Antibody Fv variants against a DrrA1-3-like C-terminal domain protein

The target is the daunorubicin resistance ATP-binding protein DrrA1-3-like C-terminal domain-containing protein from Lactobacillaceae, possibly just one domain of it.

Target sequence: MLKHGETVLNGEIKDIYKDFIREYLTINGIKNIDFFKKYNGVSDIQQMKNGNIKMKLVNEQVGKVIFRDIVKEYGYIPLFNQSYPSLEEIFKRKAID

Starting Fv, with VH and VL each numbered sequentially: VH: EVQLQESGPSLVKPSQTLSLTCSVTGDSVTNLRLSWIRKFPGNKLEYMGYINRQGNKYYHPSLKSRISITRDTSKNQYYLQLNSVTTEDTATYYCASRFDDVWGAGTTVTVSS VL: DIVLTQSPATLSVTPGDSVSLSCRASQSIDEDLHWYQQKSHESPRLLIKYATFQLSGIPSRFSGSGSGTDFTLSINSVETEDFGMYFCQQSKGKDETFGGGTKLEIK

Predicted structure:
């Protein structure tokens, strides 16, 4: 019974995200937002009150390039999170389709 | 916008010490990683070394016995010191920020008696 | 001690030609290879990071490929403003060495 519930949930999560990429990047530990403006494929850069910087990526490769540069320059930073759109946003996009 | 500008002597005699300054505007030297690079006659580039945001340094092994890279946070400047120069140290010297792809205009130094 | 060998040393072309510039590493540097352009009387300009990533503002006719030891910068339909020196640089090692350069010149 629990195995069926977990299998159904895992399948539903995978199916929800199958047409999407992790297009958002959230960072903490770098204060200068101009750092991110030079990367091709970065848009919608927002500086949040908690000190986080959030941006949109055209693809996951942009995130990999940013990560490599951060590791070489900063080493450790407290937050590097590349995420899917929210479920609300996904459903809005699918409703248009 | 970060800007870098090299300054220093254009002529240095053999066996003397070459001292160059990289002046920074648009950001603090404590926020940047700064590299020194030189271009020889004949268009060859040599990576000389860097100073990172924490003030830690790396020097190319071929220069390690002669080179010093430092900074002054109050003047917002980086410095290159190269000891015991020879005519083979004649080059255009650049400071560059690696992340921002920002290069100074370069300063040409001739080592000649 | 990573050596980068660029070929050819000089490449003479007519505007509109498509060209490929080679950079070979003496040992594997994974994808840690970057391409620079330097025109006469200018400072070097970074074109491509990590073998394939084109920077913002770089014309789409520039592209990079390769990994490990063999890397290529391609220029599709060379324009008159593209003539100058091209350098590869590795960042796998701390020495961050440059290649010897390729001069792209008008035929």
């Amino acid at each position: 019974m629990l195995k069926h519930g977990e299998t159904v949930l895992n399948g539903e999560i995978k199916d929800i995200y199958k047409d999407f990429i992790r297009e958002y990047l959230t960072i903490n530990g770098i204060k200068n937002i101009d750092f991110f403006k030079k990367y091709n494929g970065v848009s919608d850069i927002q500086q949040m009150k908690n000190g986080n910087i959030k941006m949109k990526l055209v693809n996951e490769q942009v995130g990999k390039v940013i990560f490599r540069d951060i590791v070489k320059e900063y080493g450790y930073i407290p937050l590097f999170n590349q995420s899917y759109p929210s479920l609300e946003e996904i459903f809005k996009r699918k409703a248009i389709d | 916008e970060v800007q870098l500008q090299e300054s220093g002597p254009s002529l240095v005699k053999p066996s003397q010490t070459l001292s160059l300054t990289c002046s920074v505007t648009g950001d603090s030297v404590t926020n940047l990683r700064l590299s020194w690079i030189r271009k020889f006659p004949g268009n060859k580039l040599e990576y000389m070394g860097y100073i990172n945001r924490q003030g830690n340094k790396y020097y190319h092994p071929s220069l390690k016995s002669r080179i010093s890279i430092t900074r002054d946070t109050s003047k917002n400047q980086y410095y290159l010191q190269l000891n015991s120069v020879t005519t083979e140290d004649t080059a255009t010297y650049y400071c560059a920020s690696r992340f921002d792809d920002v290069w100074g205009a370069g300063t040409t130094v001739t080592v000649s008696s | 001690d990573i050596v980068l060998t660029q070929s050819p040393a000089t490449l003479s072309v007519t505007p509109g030609d498509s060209v490929s510039l080679s950079c070979r590493a003496s040992q594997s540097i994974d994808e840690d290879l970057h391409w620079y352009q330097q025109k006469s009387h200018e400072s070097p300009r970074l074109l491509i990071k990590y073998a394939t990533f084109q920077l913002s503002g770089i014309p789409s006719r520039f592209s990079g490929s390769g990994s490990g030891t063999d890397f290529t910068l391609s220029i599709n339909s060379v324009e008159t403003e593209d003539f100058g020196m091209y350098f590869c640089q590795q960042s796998k090692g701390k020495d961050e060495t440059f290649g010897g350069g390729t001069k792209l010149e008008i035929k």

Every structure and outcome here comes from prediction, and no affinity has been measured.

Variant 1 combines VH p.Arg53Lys and VL p.Tyr50Ser, and computed binding goes down sharply. In the parent, VH Arg53 in CDR-H2 rests against target Tyr74, while VL Tyr50 in CDR-L2 covers target Val65, Arg68 and Asp69 and hydrogen-bonds to Asp69. Serine is probably too small to replace that ring, but the variant has no reliable pose in which to check.

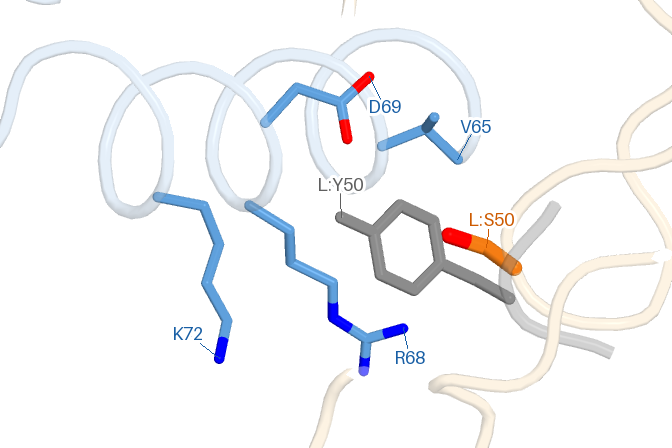
VL p.Tyr50Ser near target Val65, Arg68, Asp69 and Lys72, with the old side chain gray, the new one orange and target residues blue. These views use one predicted model apiece and draw its polar contacts as dashes; a bond that most other predictions lack is treated as absent in the text.

With VH p.Arg53Ile and VL p.Phe53Leu, variant 2 is expected to be a much weaker binder. The parent's VL Phe53, in CDR-L2, spans target loop residues Tyr39 and Asn40 and helical residues Val62 and Val65. Leucine may lack the breadth for this patch, although the pose is again too uncertain to tell which edit matters.

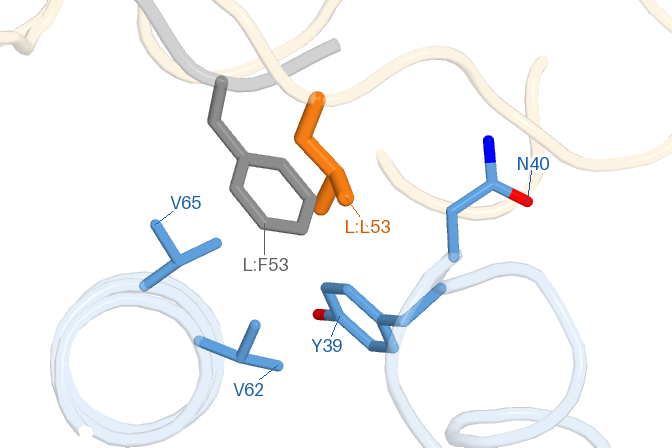
VL p.Phe53Leu beside target Tyr39, Asn40, Val62 and Val65.

Variant 3 makes VH p.Arg33Ser and VH p.Phe99Leu. Computed binding goes up, and this becomes the parent. In CDR-H1, VH Arg33 gives up a hydrogen bond to the target Lys72 backbone, and serine bonds to target Glu73 through both backbone and side chain. In CDR-H3, VH Leu99 keeps target Phe35, Asp69 and Glu73, trading Ile70 and Tyr74 for Lys72. That lysine loses a bond to the VL Ser91 backbone but gains a salt bridge with VL Glu96. Smaller side chains may allow a closer fit, though neither edit can be credited alone.

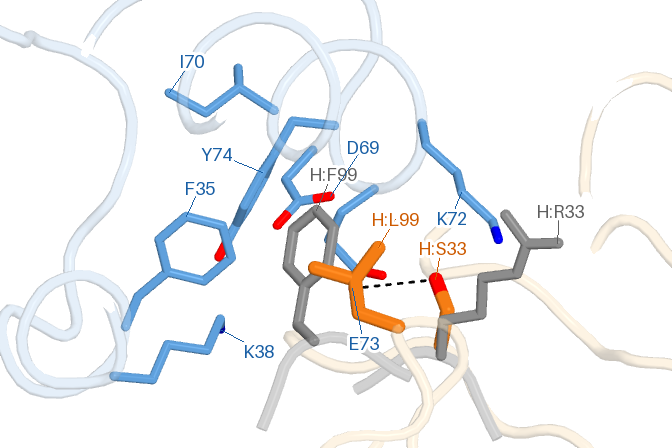
VH p.Phe99Leu and VH p.Arg33Ser with target Phe35, Asp69, Ile70, Lys72, Glu73 and Tyr74.

VH p.Ser33His and VL p.Ser56Thr make variant 4 a weaker predicted binder. The histidine only grazes target Glu73, losing both of serine's hydrogen bonds, perhaps because it is too bulky. In CDR-L2, the threonine bonds to the backbone of target Lys38 and Asn40 but lacks serine's packing there and its backbone pairing with Lys38.

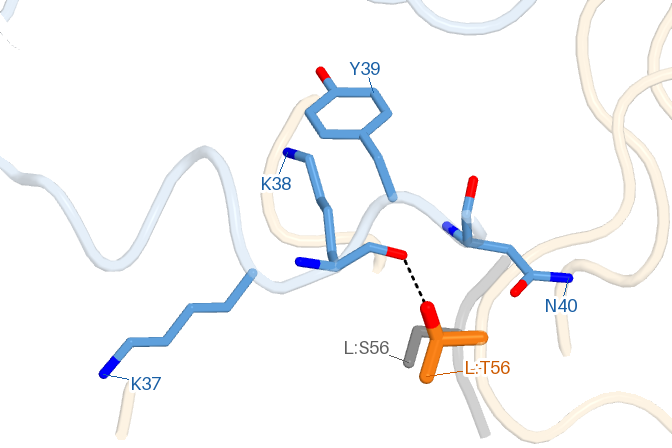
VL p.Ser56Thr along target Lys37, Lys38, Tyr39 and Asn40.

For variant 5, carrying VH p.Arg53Ser and VL p.Phe53Ile, computed binding goes down steeply. VH Ser53 replaces packing on target Glu73 and Tyr74 with hydrogen bonds to Glu73, while VH Ser33 loses its backbone bond to that glutamate. VL Ile53 reaches only target Val65, suggesting that hydrophobicity alone cannot substitute for the ring.

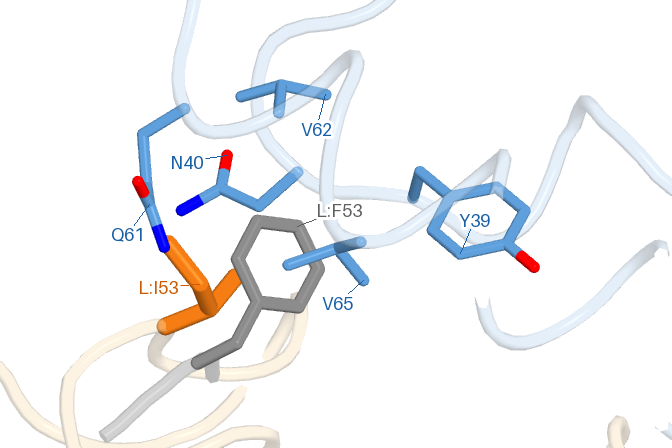
VL p.Phe53Ile with target Tyr39, Asn40, Val62 and Val65.

Variant 6 changes CDR-H3 with VH p.Arg98Ser and VH p.Asp101Gly, and is expected to be a weaker binder. VH Arg98 lies against target Lys72 and bonds to its backbone, and VH Asp101 forms a salt bridge with target Lys38. Neither replacement holds a steady contact. New contacts from VH Tyr50 and VH Asn52 around target Lys72 apparently fail to compensate.

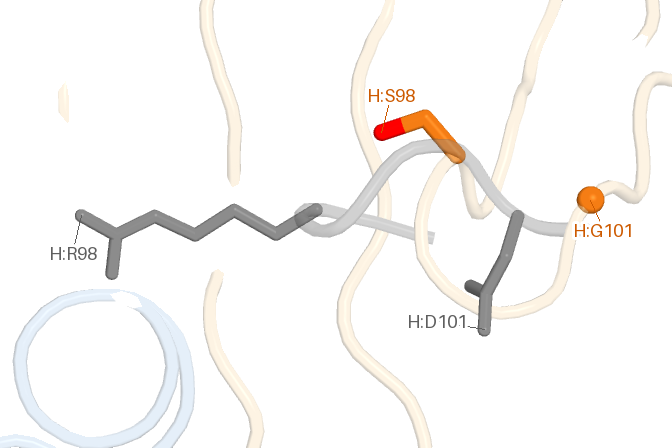
VH p.Arg98Ser and VH p.Asp101Gly, with the old binder laid onto the new pose and no target residue near enough to draw.

Variant 7 pairs VH p.Asp100Gly with VL p.Ser91Asp. It is expected to be a stronger binder and takes over as the parent. In CDR-L3, the serine hardly reaches target Lys72, whereas aspartate forms a salt bridge with it. VH Arg53 also gains hydrogen bonds to the backbone of target Glu73 and Tyr74. The charge pair is a plausible cause, but VH position 100, despite having no steady contact before or after, could contribute through loop shape.

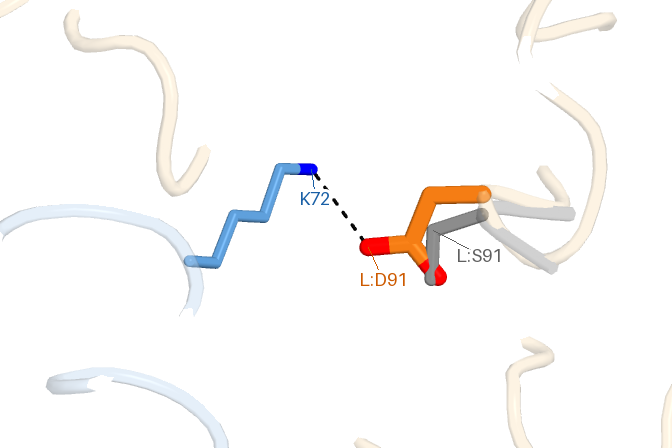
VL p.Ser91Asp next to target Lys72.

VH p.Ser28Pro and VL p.Gln54Leu, in variant 8, leave computed binding about level, so the parent stays. VH position 28 has no lasting target contact with either residue, and VL position 54 merely brushes target Asn40 with both.

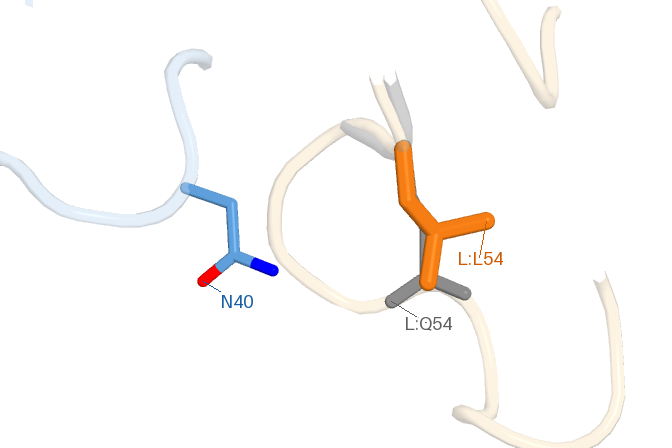
VL p.Gln54Leu near target Asn40.

Variant 9 joins VL p.Asp32Glu to VL p.Gln54Leu, and computed binding is essentially unchanged. The leucine again only skims target Asn40. In CDR-L1, the longer glutamate loses aspartate's salt bridge with target Arg68. That bridge may be dispensable because VL Glu31 also pairs with this arginine in the parent.

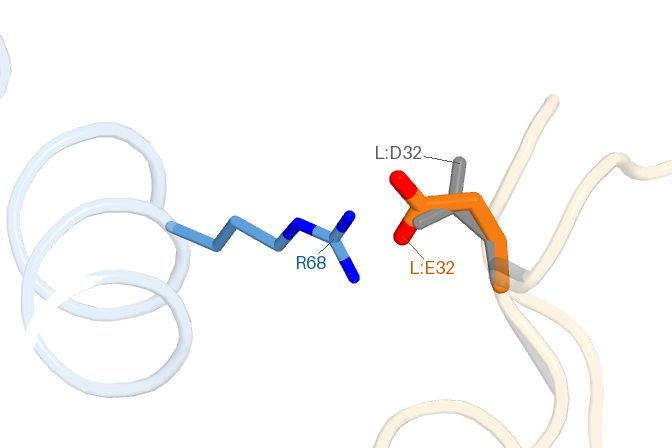
VL p.Asp32Glu near target Arg68.

With VH p.Leu32Ile and VL p.Tyr50Arg in variant 10, computed binding goes down. VH position 32 stays marginal to target Glu73. VL Arg50 still lies on target Val65 and Arg68 and forms a salt bridge with Asp69, but it no longer packs on Asp69 and brings positive charge close to Arg68. A neutral ring probably suits this mixed-charge surface better.

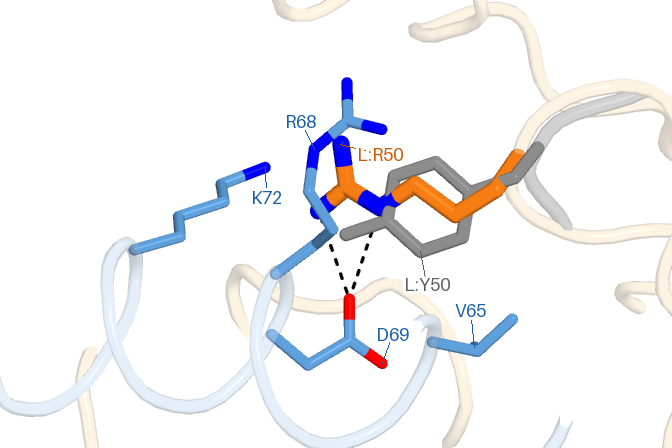
VL p.Tyr50Arg among target Val65, Arg68, Asp69 and Lys72.

Variant 11, with VL p.Phe53Met and VL p.Asp91Leu, is expected to be a far weaker binder. Methionine keeps target Val62 and Val65 but misses Tyr39 and Asn40. Leucine cannot form the salt bridge with target Lys72 and scarcely meets it. VH Arg53 loses both bonds to the target backbone too, so the cost may be spread over several sites.

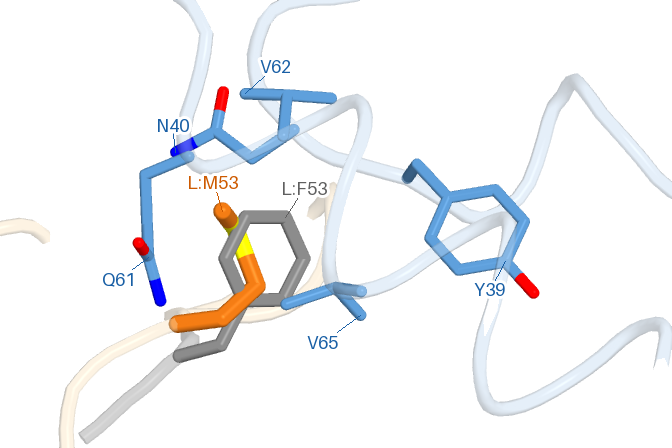
VL p.Phe53Met with target Tyr39, Asn40, Val62 and Val65.

Variant 12 introduces VH p.Ser33Tyr and VH p.Asp101Glu, and computed binding goes down. Tyrosine leans on target Glu73 without serine's hydrogen bonds. Glutamate preserves the salt bridge with target Lys38, but its extra length brings it near the like-charged target Asp69. VH Arg98 also leaves target Lys72, and new VL contacts with target Lys72 and Asn40 do not seem to offset these changes.

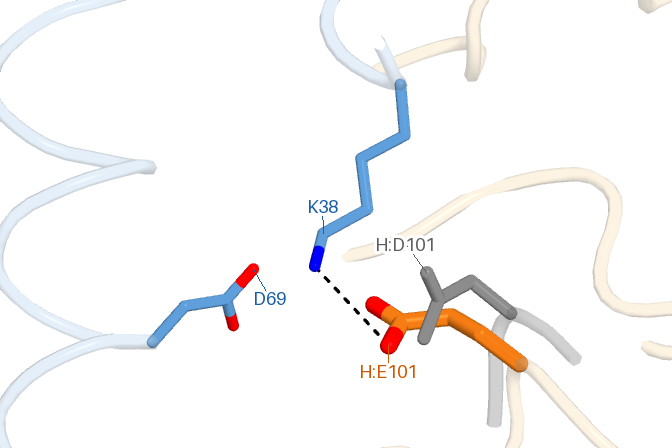
VH p.Asp101Glu with target Lys38 and Asp69.

VH p.Leu32Lys and VH p.Arg98Trp give variant 13 about the same computed binding as the parent, which is retained. VH Lys32 remains on the fringe of target Glu73. Tryptophan keeps the packing on target Lys72, dropping both arginine's hydrogen bond and its nearby positive charge, effects that may cancel. Taken with variant 6, this hints that bulk matters more than charge at VH position 98.

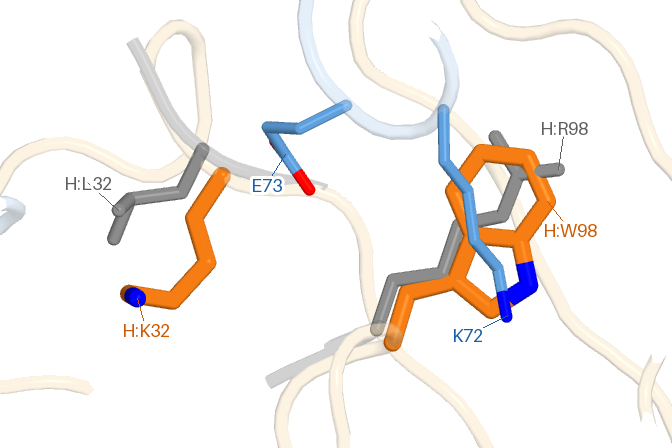
VH p.Arg98Trp and VH p.Leu32Lys with target Lys72 and Glu73.

Variant 14 carries VL p.Phe53Leu and VL p.Asp91Arg, and computed binding goes down by a wide margin. Leucine retains only target Val65 from the aromatic patch. Arginine packs on target Lys72 and bonds to it through its own backbone, but turns a salt bridge into a likely repulsion. VH Arg53 again loses its bonds to the target backbone.

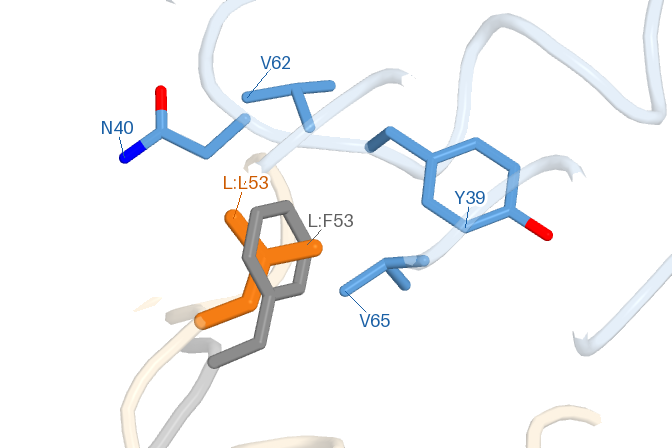
VL p.Phe53Leu against target Tyr39, Asn40, Val62 and Val65.

For VH p.Leu32Val with VL p.Ser56Arg, variant 15, computed binding holds roughly steady and the parent is kept. Valine, like leucine, makes only glancing contact with target Glu73. Arginine preserves the backbone pairing with target Lys38, shifts its packing to Tyr39, and bonds to the backbone of Lys37, Tyr39 and Val42. The contacts do not explain why these additions bring no gain.

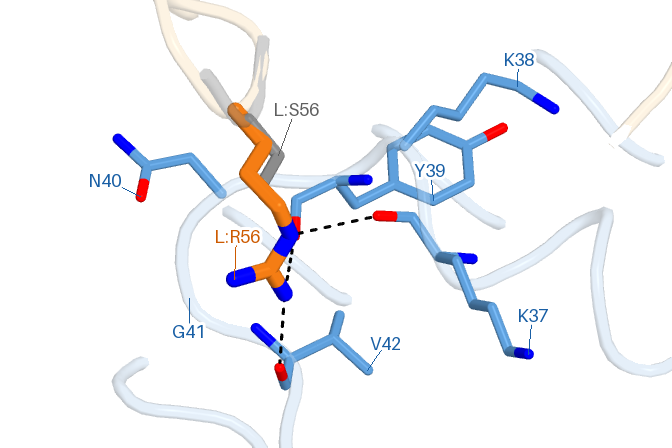
VL p.Ser56Arg along target Lys37, Lys38, Tyr39 and Val42.

Variant 16 combines VH p.Arg53Lys and VL p.Phe53Val and is expected to be a weaker binder. Lysine lies on target Glu73 and Tyr74 without arginine's hydrogen bonds to their backbone. Valine touches target Gln61 and Val65 but gives up Tyr39, Asn40 and Val62. Either loss could account for the drop.

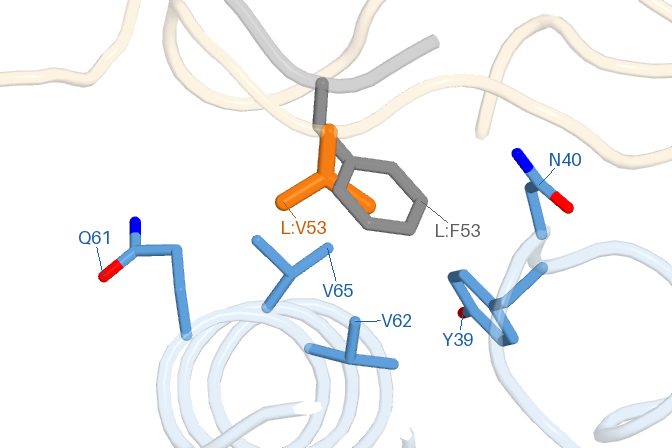
VL p.Phe53Val with target Tyr39, Asn40, Gln61, Val62 and Val65.

The best design overall is variant 7, which carries VH p.Arg33Ser, VH p.Phe99Leu, VH p.Asp100Gly and VL p.Ser91Asp. It has a confidently modelled interface and is expected to be a much stronger binder than the starting Fv.

Its sequence: VH: EVQLQESGPSLVKPSQTLSLTCSVTGDSVTNLSLSWIRKFPGNKLEYMGYINRQGNKYYHPSLKSRISITRDTSKNQYYLQLNSVTTEDTATYYCASRLGDVWGAGTTVTVSS VL: DIVLTQSPATLSVTPGDSVSLSCRASQSIDEDLHWYQQKSHESPRLLIKYATFQLSGIPSRFSGSGSGTDFTLSINSVETEDFGMYFCQQDKGKDETFGGGTKLEIK

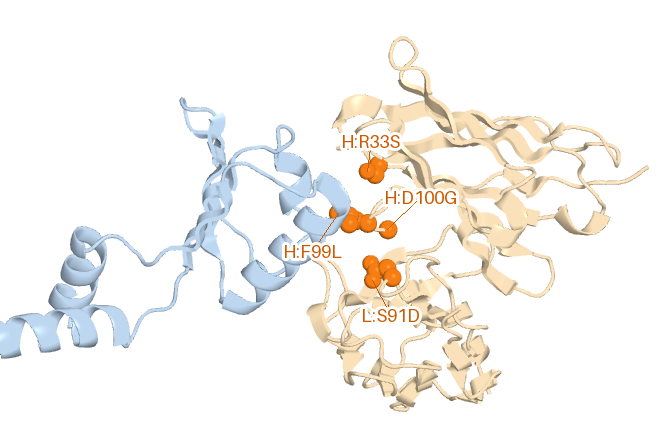
The whole final complex, with the target pale blue, the binder pale orange and side chains that differ from the start as orange spheres.

The predictions favor aromatic rings at VL Phe53, spanning target Tyr39, Asn40, Val62 and Val65, and at VL Tyr50, over target Val65, Arg68 and Asp69. They also favor complementary charges: VL Asp91 and VL Glu96 at target Lys72, VH Asp101 at target Lys38, VL Glu31 at target Arg68, and VL Lys49 at target Asp69. Around target Lys72 to Tyr74, the preferred set is a small hydrogen-bonding VH Ser33, VH Arg53 reaching the backbone, a large side chain at VH position 98, and hydrophobic VH Leu99, which also meets target Phe35.

The same predictions argue against replacing either VL ring with a nonaromatic residue, enlarging VH Ser33, replacing VH Arg53 or VH Asp101, and putting a hydrophobic or positive side chain at VL position 91. VH positions 28 and 32 and VL positions 32 and 54 appear more tolerant. Since every variant carries two edits, these preferences for single positions remain inferences.